Q: The target is a TusA-like sulfurtransferase from Gammaproteobacteria, and the binder is a nanobody.

Target sequence: MIETLTCDAELDARGLNCPLPLLKAKMELNRLASGAVLKVIATDAGSQRDFSTFARLSGHTLLHETAESGTYTYWLRKA

Starting nanobody: QVQLVESGGGLVQAGGSLRLSCAASGFTISNAFVAWYRQAPGKEREWVAAISIELDLTRYADSVKGRFTISRDNAKNTVYLQMNSLKPEDTAVYYCNVYLEKNETELVEYWGQGTQVTVSA

Co-folded model of the target and the binder:
Amino acid sequence: MIETLTCDAELDARGLNCPLPLLKAKMELNRLASGAVLKVIATDAGSQRDFSTFARLSGHTLLHETAESGTYTYWLRKA
Amino acid sequence: QVQLVESGGGLVQAGGSLRLSCAASGFTISNAFVAWYRQAPGKEREWVAAISIELDLTRYADSVKGRFTISRDNAKNTVYLQMNSLKPEDTAVYYCNVYLEKNETELVEYWGQGTQVTVSA
């Protein structure tokens, strides 16, 4: 459903500790053109606040997030 | 040359405090993403805390929340880990871990040599 949002790139950050999911997502977004969507998959529960804060500070848009069975997924649109 | 030097470890009784330092040279610590890890004998290296000055984020492992505080002093190019209410379970070698942006799409990772913290009952 909503979890199947289209994306232009995907980052698998499962098993990574803070700050790596966020930092790798930043690097991947820098590779993308304005308007492109990055899907990020993480297992760090604290990443929910990290990605919310990052989107606010960077100007990227957090389009959607899901949390299921310890897996946290984020869709970020490059500003 | 990039260098990370940890210091401030030692022997302390349970309930005591220590402040660890990670002094950086060869780069500006305020542009870096810094984490503290620890490794007890016979165990895998464990993430403890992280600070990103650029993103104004600090994070802590559940086992240390409320007891440990990560901070920085830009004038000294140093990141600190203030450890209060220490427990025997905190005994480990503590490592400073740094990620630097080599460019907008590439990271470089550095580790310090570690500093021993021993907490006696």
């Amino acid at each position: 459903m909503i979890e199947t949002l289209t994306c232009d790139a995907e980052l698998d950050a499962r098993g990574l500790n803070c700050p790596l999911p966020l930092l790798k997502a930043k690097m991947e977004l820098n590779r993308l053109a304005s308007g492109a969507v990055l899907k990020v998959i993480a297992t760090d529960a604290g990443s929910q606040r990290d990605f919310s804060t990052f989107a606010r500070l960077s100007g990227h848009t957090l389009l959607h997030e899901t949390a299921e069975s310890g897996t946290y997924t984020y869709w970020l649109r490059k500003a | 040359q990039v260098q990370l030097v940890e210091s401030g470890g030692g022997l302390v009784q349970a309930g005591g405090s220590l402040r660890l330092s990670c002094a950086a040279s060869g780069f500006t610590i305020s542009n870096a993403f810094v984490a503290w890890y620890r490794q007890a004998p016979g165990k895998e290296r464990e993430w403890v805390a992280a600070i990103s000055i650029e993103l104004d984020l600090t994070r802590y492992a559940d086992s240390v929340k409320g007891r440990f505080t990560i901070s920085r002093d830009n004038a000294k190019n140093t990141v600190y880990l203030q450890m209060n209410s220490l427990k025997p379970e905190d005994t480990a070698v503590y490592y400073c871990n740094v990620y630097l942006e080599k460019n907008e799409t590439e990271l470089v990772e550095y580790w310090g040599q570690g500093t021993q913290v021993t907490v006696s009952a």

Where is the site?

A: It spans the target's Asn17 to Arg31 and Asp44 to Leu57, mostly on helices. Both chains are numbered sequentially, without an antibody scheme. The structures are computed, so every effect on binding is a prediction, not a measurement. Mutations always alter the binder, and each mutant is compared with its parent, the best design so far.

Q: In the binder, Leu57 grazes target Asp50, while Glu101 meets Met27 and forms a salt bridge with Lys26. Is binding lost with p.Leu57Gln and p.Glu101Gln?

A: Yes, predicted binding declines. Gln57 only skims the target, and Gln101 trades the salt bridge for a hydrogen bond. The missing charge may matter, but either mutation could be responsible.

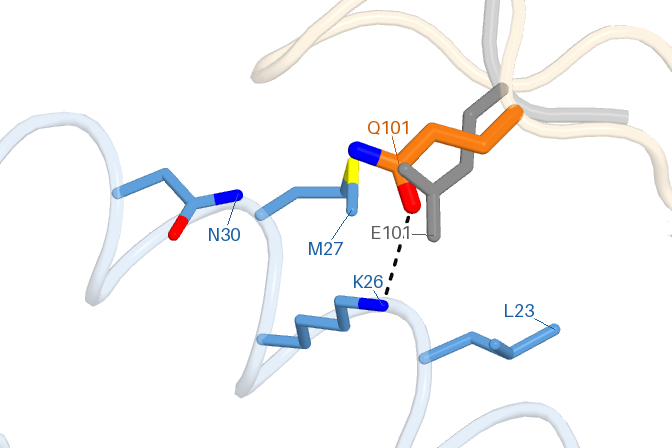
Binder p.Glu101Gln near Lys26 and Met27, with the old side chain gray, the new one orange and target residues blue. Throughout, dashed lines are the polar contacts of just the one model drawn; some don't hold up in repeat predictions, and the text doesn't count them.

Q: Ala50 brushes target Cys18, and Leu55 rests on target Leu22 and Phe54. Can you tell me whether p.Ala50Pro with p.Leu55Gly damages the interface?

A: Yes, predicted binding suffers badly, and no reliable docking emerges. Glycine removes a hydrophobic contact, and proline may distort the CDR2 backbone.

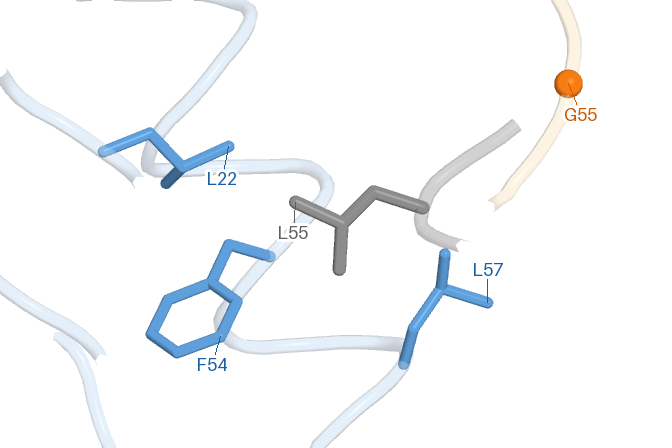
Binder p.Leu55Gly, overlaid on the earlier pose, near target Leu22, Phe54 and Leu57.

Q: Leu55 and Leu57 have those same contacts, and binder Tyr99 lies against target Leu20 and Leu23. Will the target be bound less tightly after p.Leu55Asp, p.Leu57Ile and p.Tyr99Trp?

A: Yes, less tightly in the prediction. Trp99 keeps both leucines, but Ile57 finds no lasting partner and Asp55 merely grazes target Leu57. A charge probably suits that hydrophobic patch poorly.

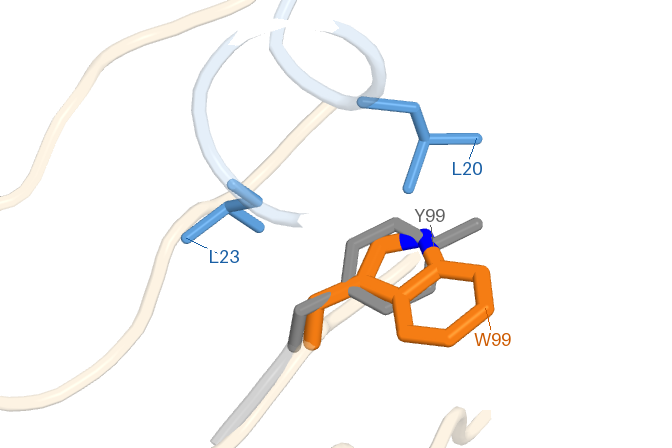
Binder p.Tyr99Trp beside target Leu20 and Leu23.

Q: Ser52 has no consistent contact, and binder Leu57 still skims target Asp50. Is binding lost with p.Ser52Val and p.Leu57Ile?

A: No, predicted binding improves, and this becomes the parent. Val52 lightly meets target Cys18, Pro19 and Leu22, while Ile57 settles against Asp50 and Thr53. Together, the branched side chains may fill the interface more snugly.

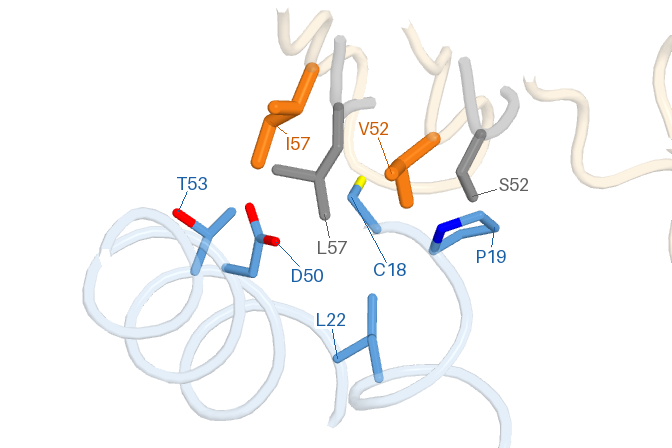
Binder p.Ser52Val and p.Leu57Ile among target Cys18, Pro19, Leu22, Asp50 and Thr53.

Q: Leu55 now rests on target Thr53 and Phe54, and Tyr99 on Leu20 and Leu23. Do p.Leu55Phe and p.Tyr99His damage the interface?

A: No, binding likely holds, and the parent stays. Phe55 reaches target Leu22, Phe54 and Leu57, and His99 keeps both leucines. Both surfaces seem to accept these rings.

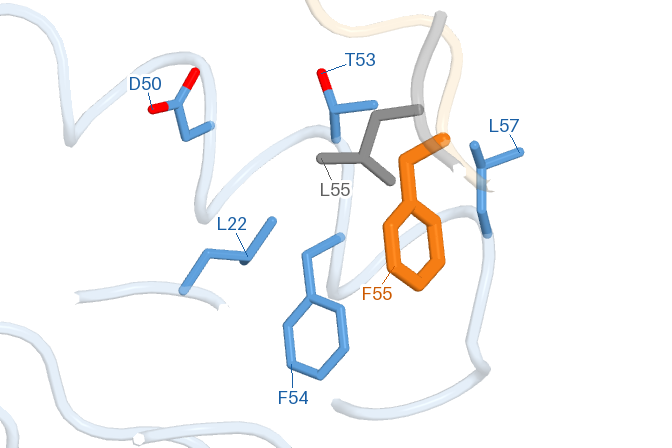
Binder p.Leu55Phe near target Leu22, Thr53, Phe54 and Leu57.

Q: Leu55 keeps those neighbors, and Glu101 touches target Met27 and pairs with Lys26. Will the target be bound less tightly after p.Leu55Gln and p.Glu101Asp?

A: Yes, the modeled grip weakens. Gln55 lies on target Phe54 and Leu57, while the shorter Asp101 leaves Lys26 to hydrogen-bond with Asn30. Binder Thr105 also loses its backbone bond to target Arg31. A polar amide on hydrophobic surface could contribute.

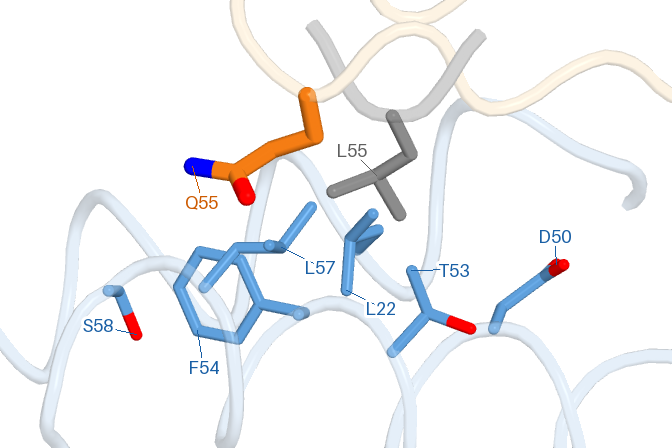
Binder p.Leu55Gln near target Leu22, Phe54 and Leu57.

Q: Phe33 covers target Pro19 and Leu23, and Leu55 covers Thr53 and Phe54. Is binding lost with p.Phe33Trp and p.Leu55Tyr?

A: No, a gain is predicted, and both carry forward. Trp33 adds target Leu22. Tyr55 touches Leu22, Lys26 and Phe54, and hydrogen-bonds to Lys26. The larger rings plausibly bury more hydrophobic surface, though their shares can't be separated.

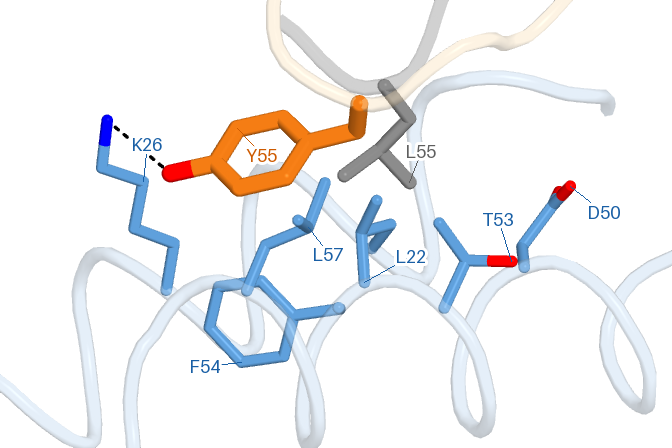
Binder p.Leu55Tyr near target Leu22, Lys26 and Phe54.

Q: Tyr55 has those contacts, Tyr99 meets target Leu20 and Leu23, and Glu104 touches Asn30 with a backbone hydrogen bond. Can you say whether p.Tyr55Phe, p.Tyr99Phe and p.Glu104Leu damage the interface?

A: No, binding likely holds, so the parent stands. Phe55 loses the hydrogen bond but adds target Leu57, while Phe99 and Leu104 keep the old contacts. Neither tyrosine hydroxyl appears essential.

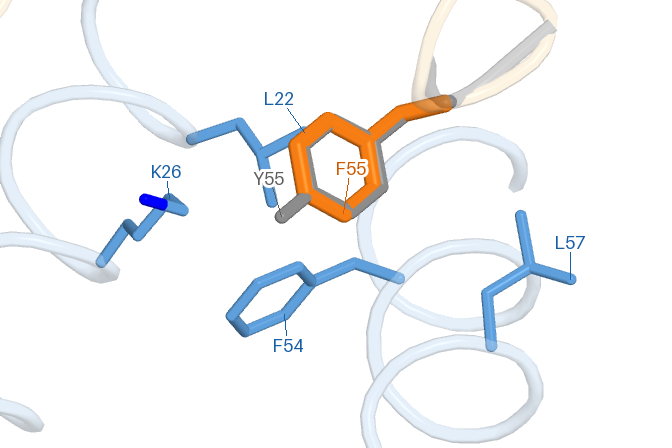
Binder p.Tyr55Phe among target Leu22, Lys26, Phe54 and Leu57.

Q: Val34 has no regular partner, Tyr99 sits on target Leu20 and Leu23, and Leu107 on Leu23 and Met27. Will the target be bound less tightly after p.Val34Ile, p.Tyr99His and p.Leu107Ala?

A: No, more tightly by prediction, making this the parent. Ile34 brushes target Pro19, His99 keeps both leucines, and Ala107 retains only Met27. Binder Trp33 gains target Lys26 and binder Arg59 lies closer against Asp50, though Tyr55 loses its hydrogen bond. Smaller CDR3 side chains may let the binder settle, but the contacts give no clear explanation.

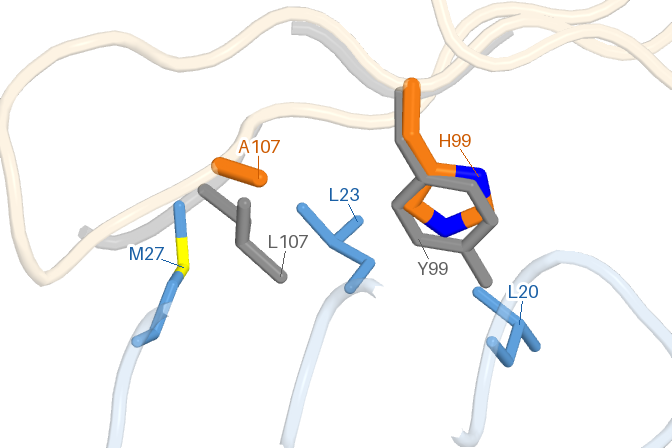
Binder p.Tyr99His and p.Leu107Ala beside target Leu20, Leu23 and Met27.

Q: Asn31 makes no lasting contact, and Glu104 holds target Asn30. Is binding lost with p.Asn31Ser and p.Glu104Asp?

A: No, it's predicted to be preserved, and the parent remains. Ser31 stays free, and Asp104 keeps the hydrogen bond, which uses backbone and so probably tolerates different side chains.

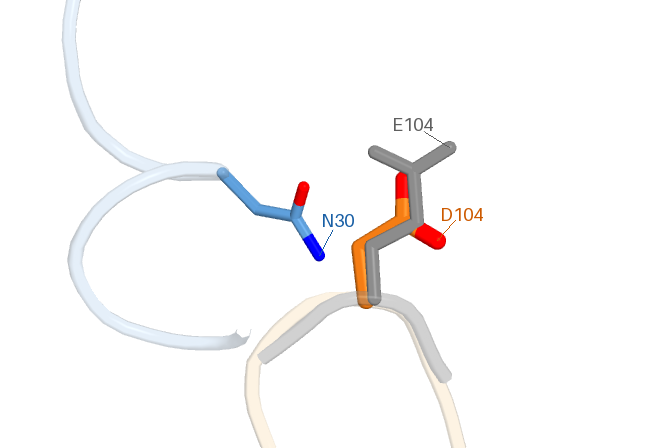
Binder p.Glu104Asp beside target Asn30.

Q: Tyr55 rests on target Phe54 and Leu57, and Glu106 grazes Met27. Arg59 touches target Cys18 and Gly46 and forms salt bridges with Asp44 and Asp50. Do p.Tyr55Trp, p.Arg59Ile and p.Glu106Ser damage the interface?

A: Yes, binding likely suffers greatly. Trp55 adds target Lys26 and Ser106 still grazes Met27, but Ile59 only touches Cys18 and Asp50. Leaving the aspartates without their positive partner is the likeliest cost.

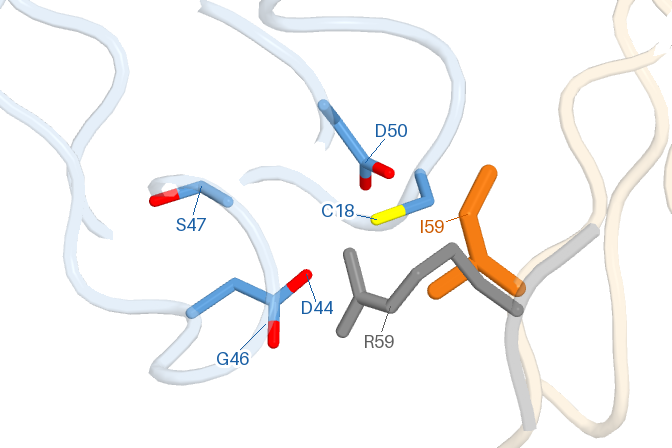
Binder p.Arg59Ile near target Cys18, Asp44, Gly46 and Asp50.

Q: Glu104 meets target Asn30, and Val108 has no stable partner. Will the target be bound less tightly after p.Glu104Asp and p.Val108Glu?

A: No, about equally tightly in the model, so the parent stays. Asp104 keeps Asn30, and Glu108 makes no steady contact, presumably leaving its charge with little effect.

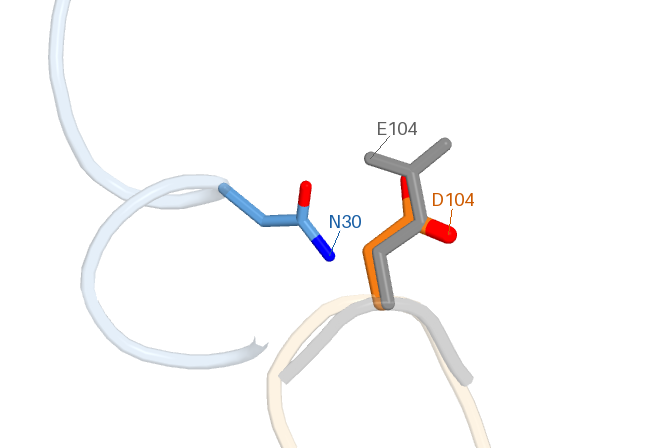
Binder p.Glu104Asp next to target Asn30.

Q: Ile57 lies against target Asp50 and Thr53, while Thr58 holds nothing consistently. Is binding lost with p.Ile57Leu and p.Thr58Ile?

A: No, predicted binding is preserved, with no change of parent. Binder Leu57 meets target Cys18 and Asp50, and Ile58 stays unengaged. Either isomer seems to serve at position 57 here.

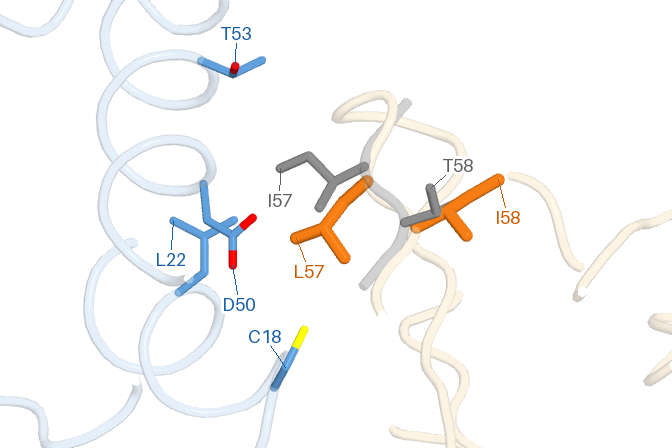
Binder p.Ile57Leu and p.Thr58Ile with target Cys18, Leu22, Asp50 and Thr53.

Q: Ala50 now rests on target Cys18, and Arg59 bridges Asp44 and Asp50. Would you be able to tell me whether p.Ala50Tyr with p.Arg59Ser damages the interface?

A: Yes, binding likely suffers severely. Tyr50 touches target Cys18 and Pro19 and hydrogen-bonds to Asp50, but Ser59 forms no salt bridge. Binder Trp47 also loses target Asn17 and its hydrogen bond to the Cys18 backbone. Both lost charge and crowding may contribute.

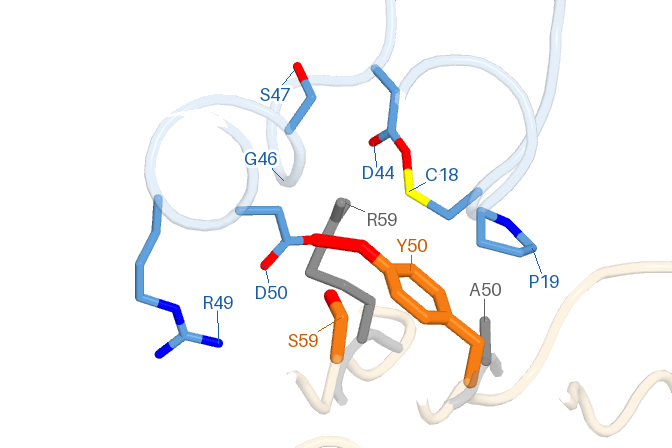
Binder p.Ala50Tyr and p.Arg59Ser near target Cys18, Pro19, Asp44 and Asp50.

Q: Trp33 spans target Pro19, Leu22, Leu23 and Lys26, and Tyr55 covers Phe54 and Leu57. Will the target be bound less tightly after p.Trp33Met and p.Tyr55Val?

A: Yes, far less tightly by prediction. Met33 keeps only target Pro19 and Leu23, and Val55 only Leu57. Hydrophobicity alone seems insufficient without reach.

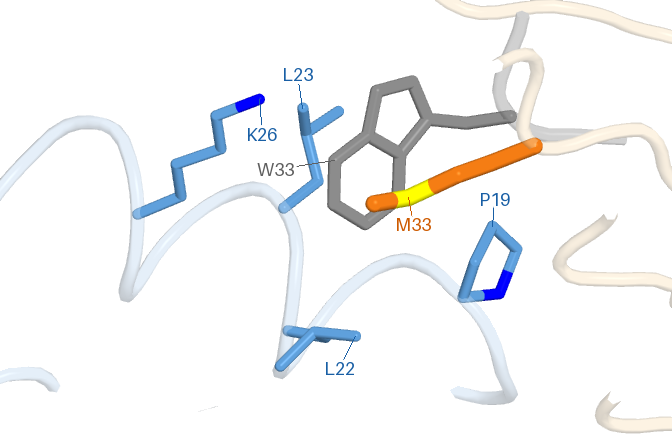
Binder p.Trp33Met beside target Pro19, Leu22, Leu23 and Lys26.

Q: Binder Glu54 forms a salt bridge with target Lys26, and Glu104 meets Asn30. Is binding lost with p.Glu54Ala and p.Glu104Asp?

A: No, it's expected to hold, and the parent stands. Ala54 loses contact, while Asp104 keeps Asn30. The bridge looks dispensable, perhaps because binder Glu101 also pairs with that lysine.

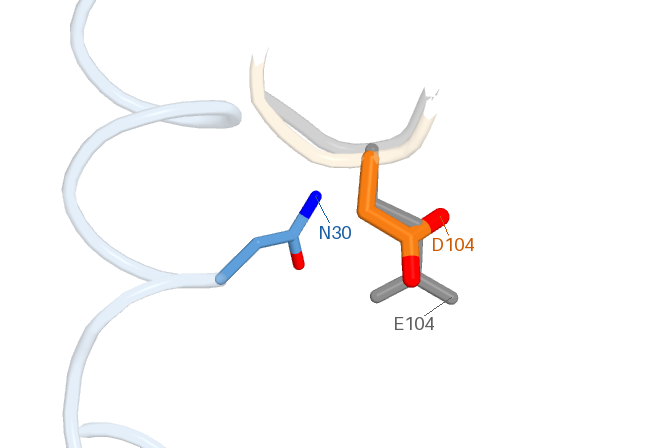
Binder p.Glu104Asp alongside target Asn30.

Q: Ala50 touches target Cys18, His99 touches Leu20 and Leu23, and Thr105 meets Arg31 with a backbone hydrogen bond. Do p.Ala50Tyr, p.His99Ser and p.Thr105Asp damage the interface?

A: Yes, predicted binding falls sharply. Tyr50 hydrogen-bonds to target Asp50 and Asp105 forms a salt bridge with Arg31, but Ser99 only skims the leucines. Binder Trp47 again loses its hold on the target loop, now with Arg59 intact, which hints at crowding by Tyr50.

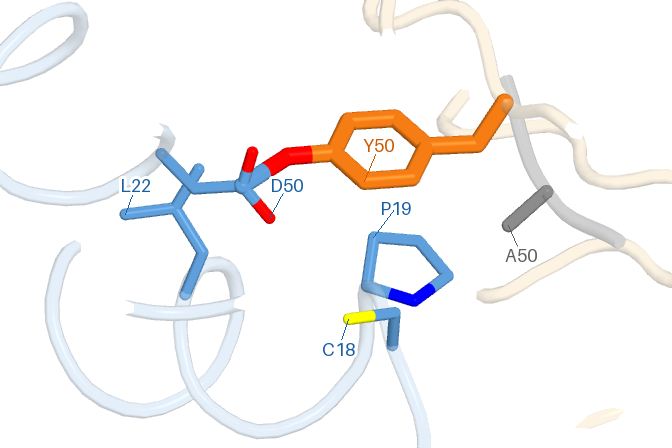
Binder p.Ala50Tyr near target Cys18, Pro19, Leu22 and Asp50.

Q: Ile34 brushes target Pro19, and Glu101 touches Met27 and pairs with Lys26. Will the target be bound less tightly after p.Ile34Pro and p.Glu101Thr?

A: No, about equally tightly in the prediction, so the parent stays. Pro34 still brushes target Pro19, and Thr101 only grazes Leu23. This salt bridge also looks dispensable here, so the earlier losses involving position 101 may owe more to the accompanying mutations.

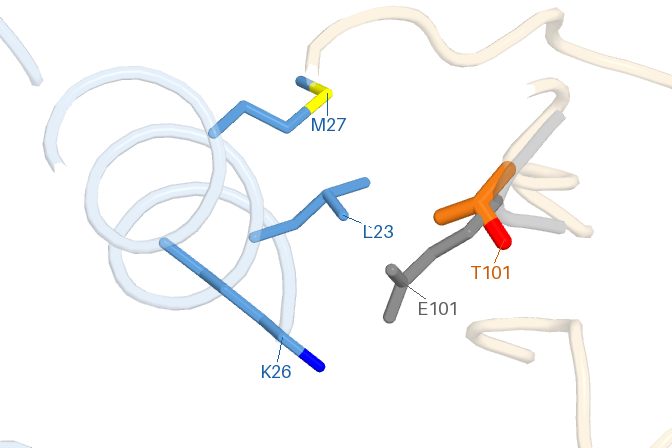
Binder p.Glu101Thr near target Leu23, Lys26 and Met27.

Q: Ala35 lightly meets target Cys18 and Pro19, and Ala107 rests on Met27. Is binding lost with p.Ala35Leu and p.Ala107Gly?

A: Yes, predicted binding declines steeply. Leu35 presses on target Pro19, and Gly107 scarcely reaches Met27. Binder Trp47 loses its hydrogen bond, and binder Arg59 comes near the like-charged target Arg49. Extra bulk may displace the binder, though glycine could also loosen CDR3.

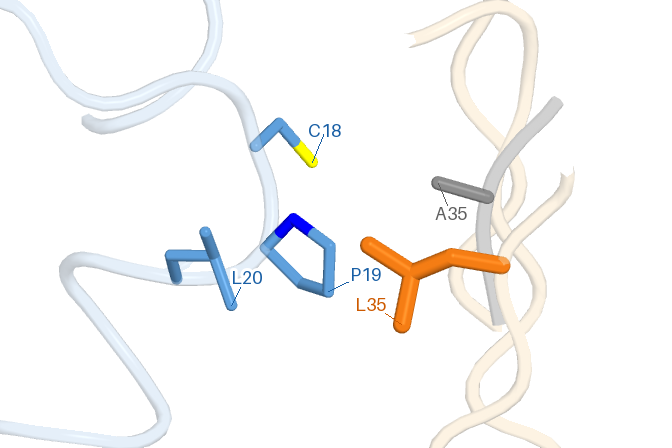
Binder p.Ala35Leu beside target Cys18, Pro19 and Leu20.

Q: Which design comes out best?

A: The one carrying p.Phe33Trp, p.Val34Ile, p.Ser52Val, p.Leu55Tyr, p.Leu57Ile, p.Tyr99His and p.Leu107Ala. It is predicted to bind far better than the start, with a confidently modeled interface.

Its sequence: QVQLVESGGGLVQAGGSLRLSCAASGFTISNAWIAWYRQAPGKEREWVAAIVIEYDITRYADSVKGRFTISRDNAKNTVYLQMNSLKPEDTAVYYCNVHLEKNETEAVEYWGQGTQVTVSA

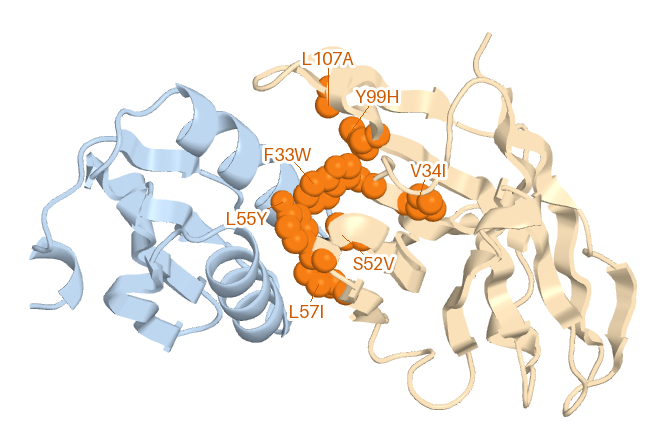
The final complex, with the target pale blue, the binder pale orange and side chains differing from the start as orange spheres.

Q: What does this target want from a binder?

A: The predictions favor broad hydrophobic coverage: tryptophan at binder position 33 over target Pro19, Leu22 and Leu23, tyrosine or phenylalanine at 55 against target Phe54 and Leu57, and a ring at 99 over Leu20 and Leu23. Valine at 52 and isoleucine or leucine at 57 fit alongside. They also favor binder Arg59 facing target Asp44 and Asp50, and binder Trp47 holding the Cys18 backbone, with alanines at 35 and 50 apparently leaving it room. Binder positions 54, 101 and 104 look more forgiving.

Since the mutations come in groups, individual blame is uncertain. Still, the predictions argue against bulk at 35 or 50, small or polar aliphatic side chains at 55, stripping the rings from 33 or 99, and removing the positive charge at 59.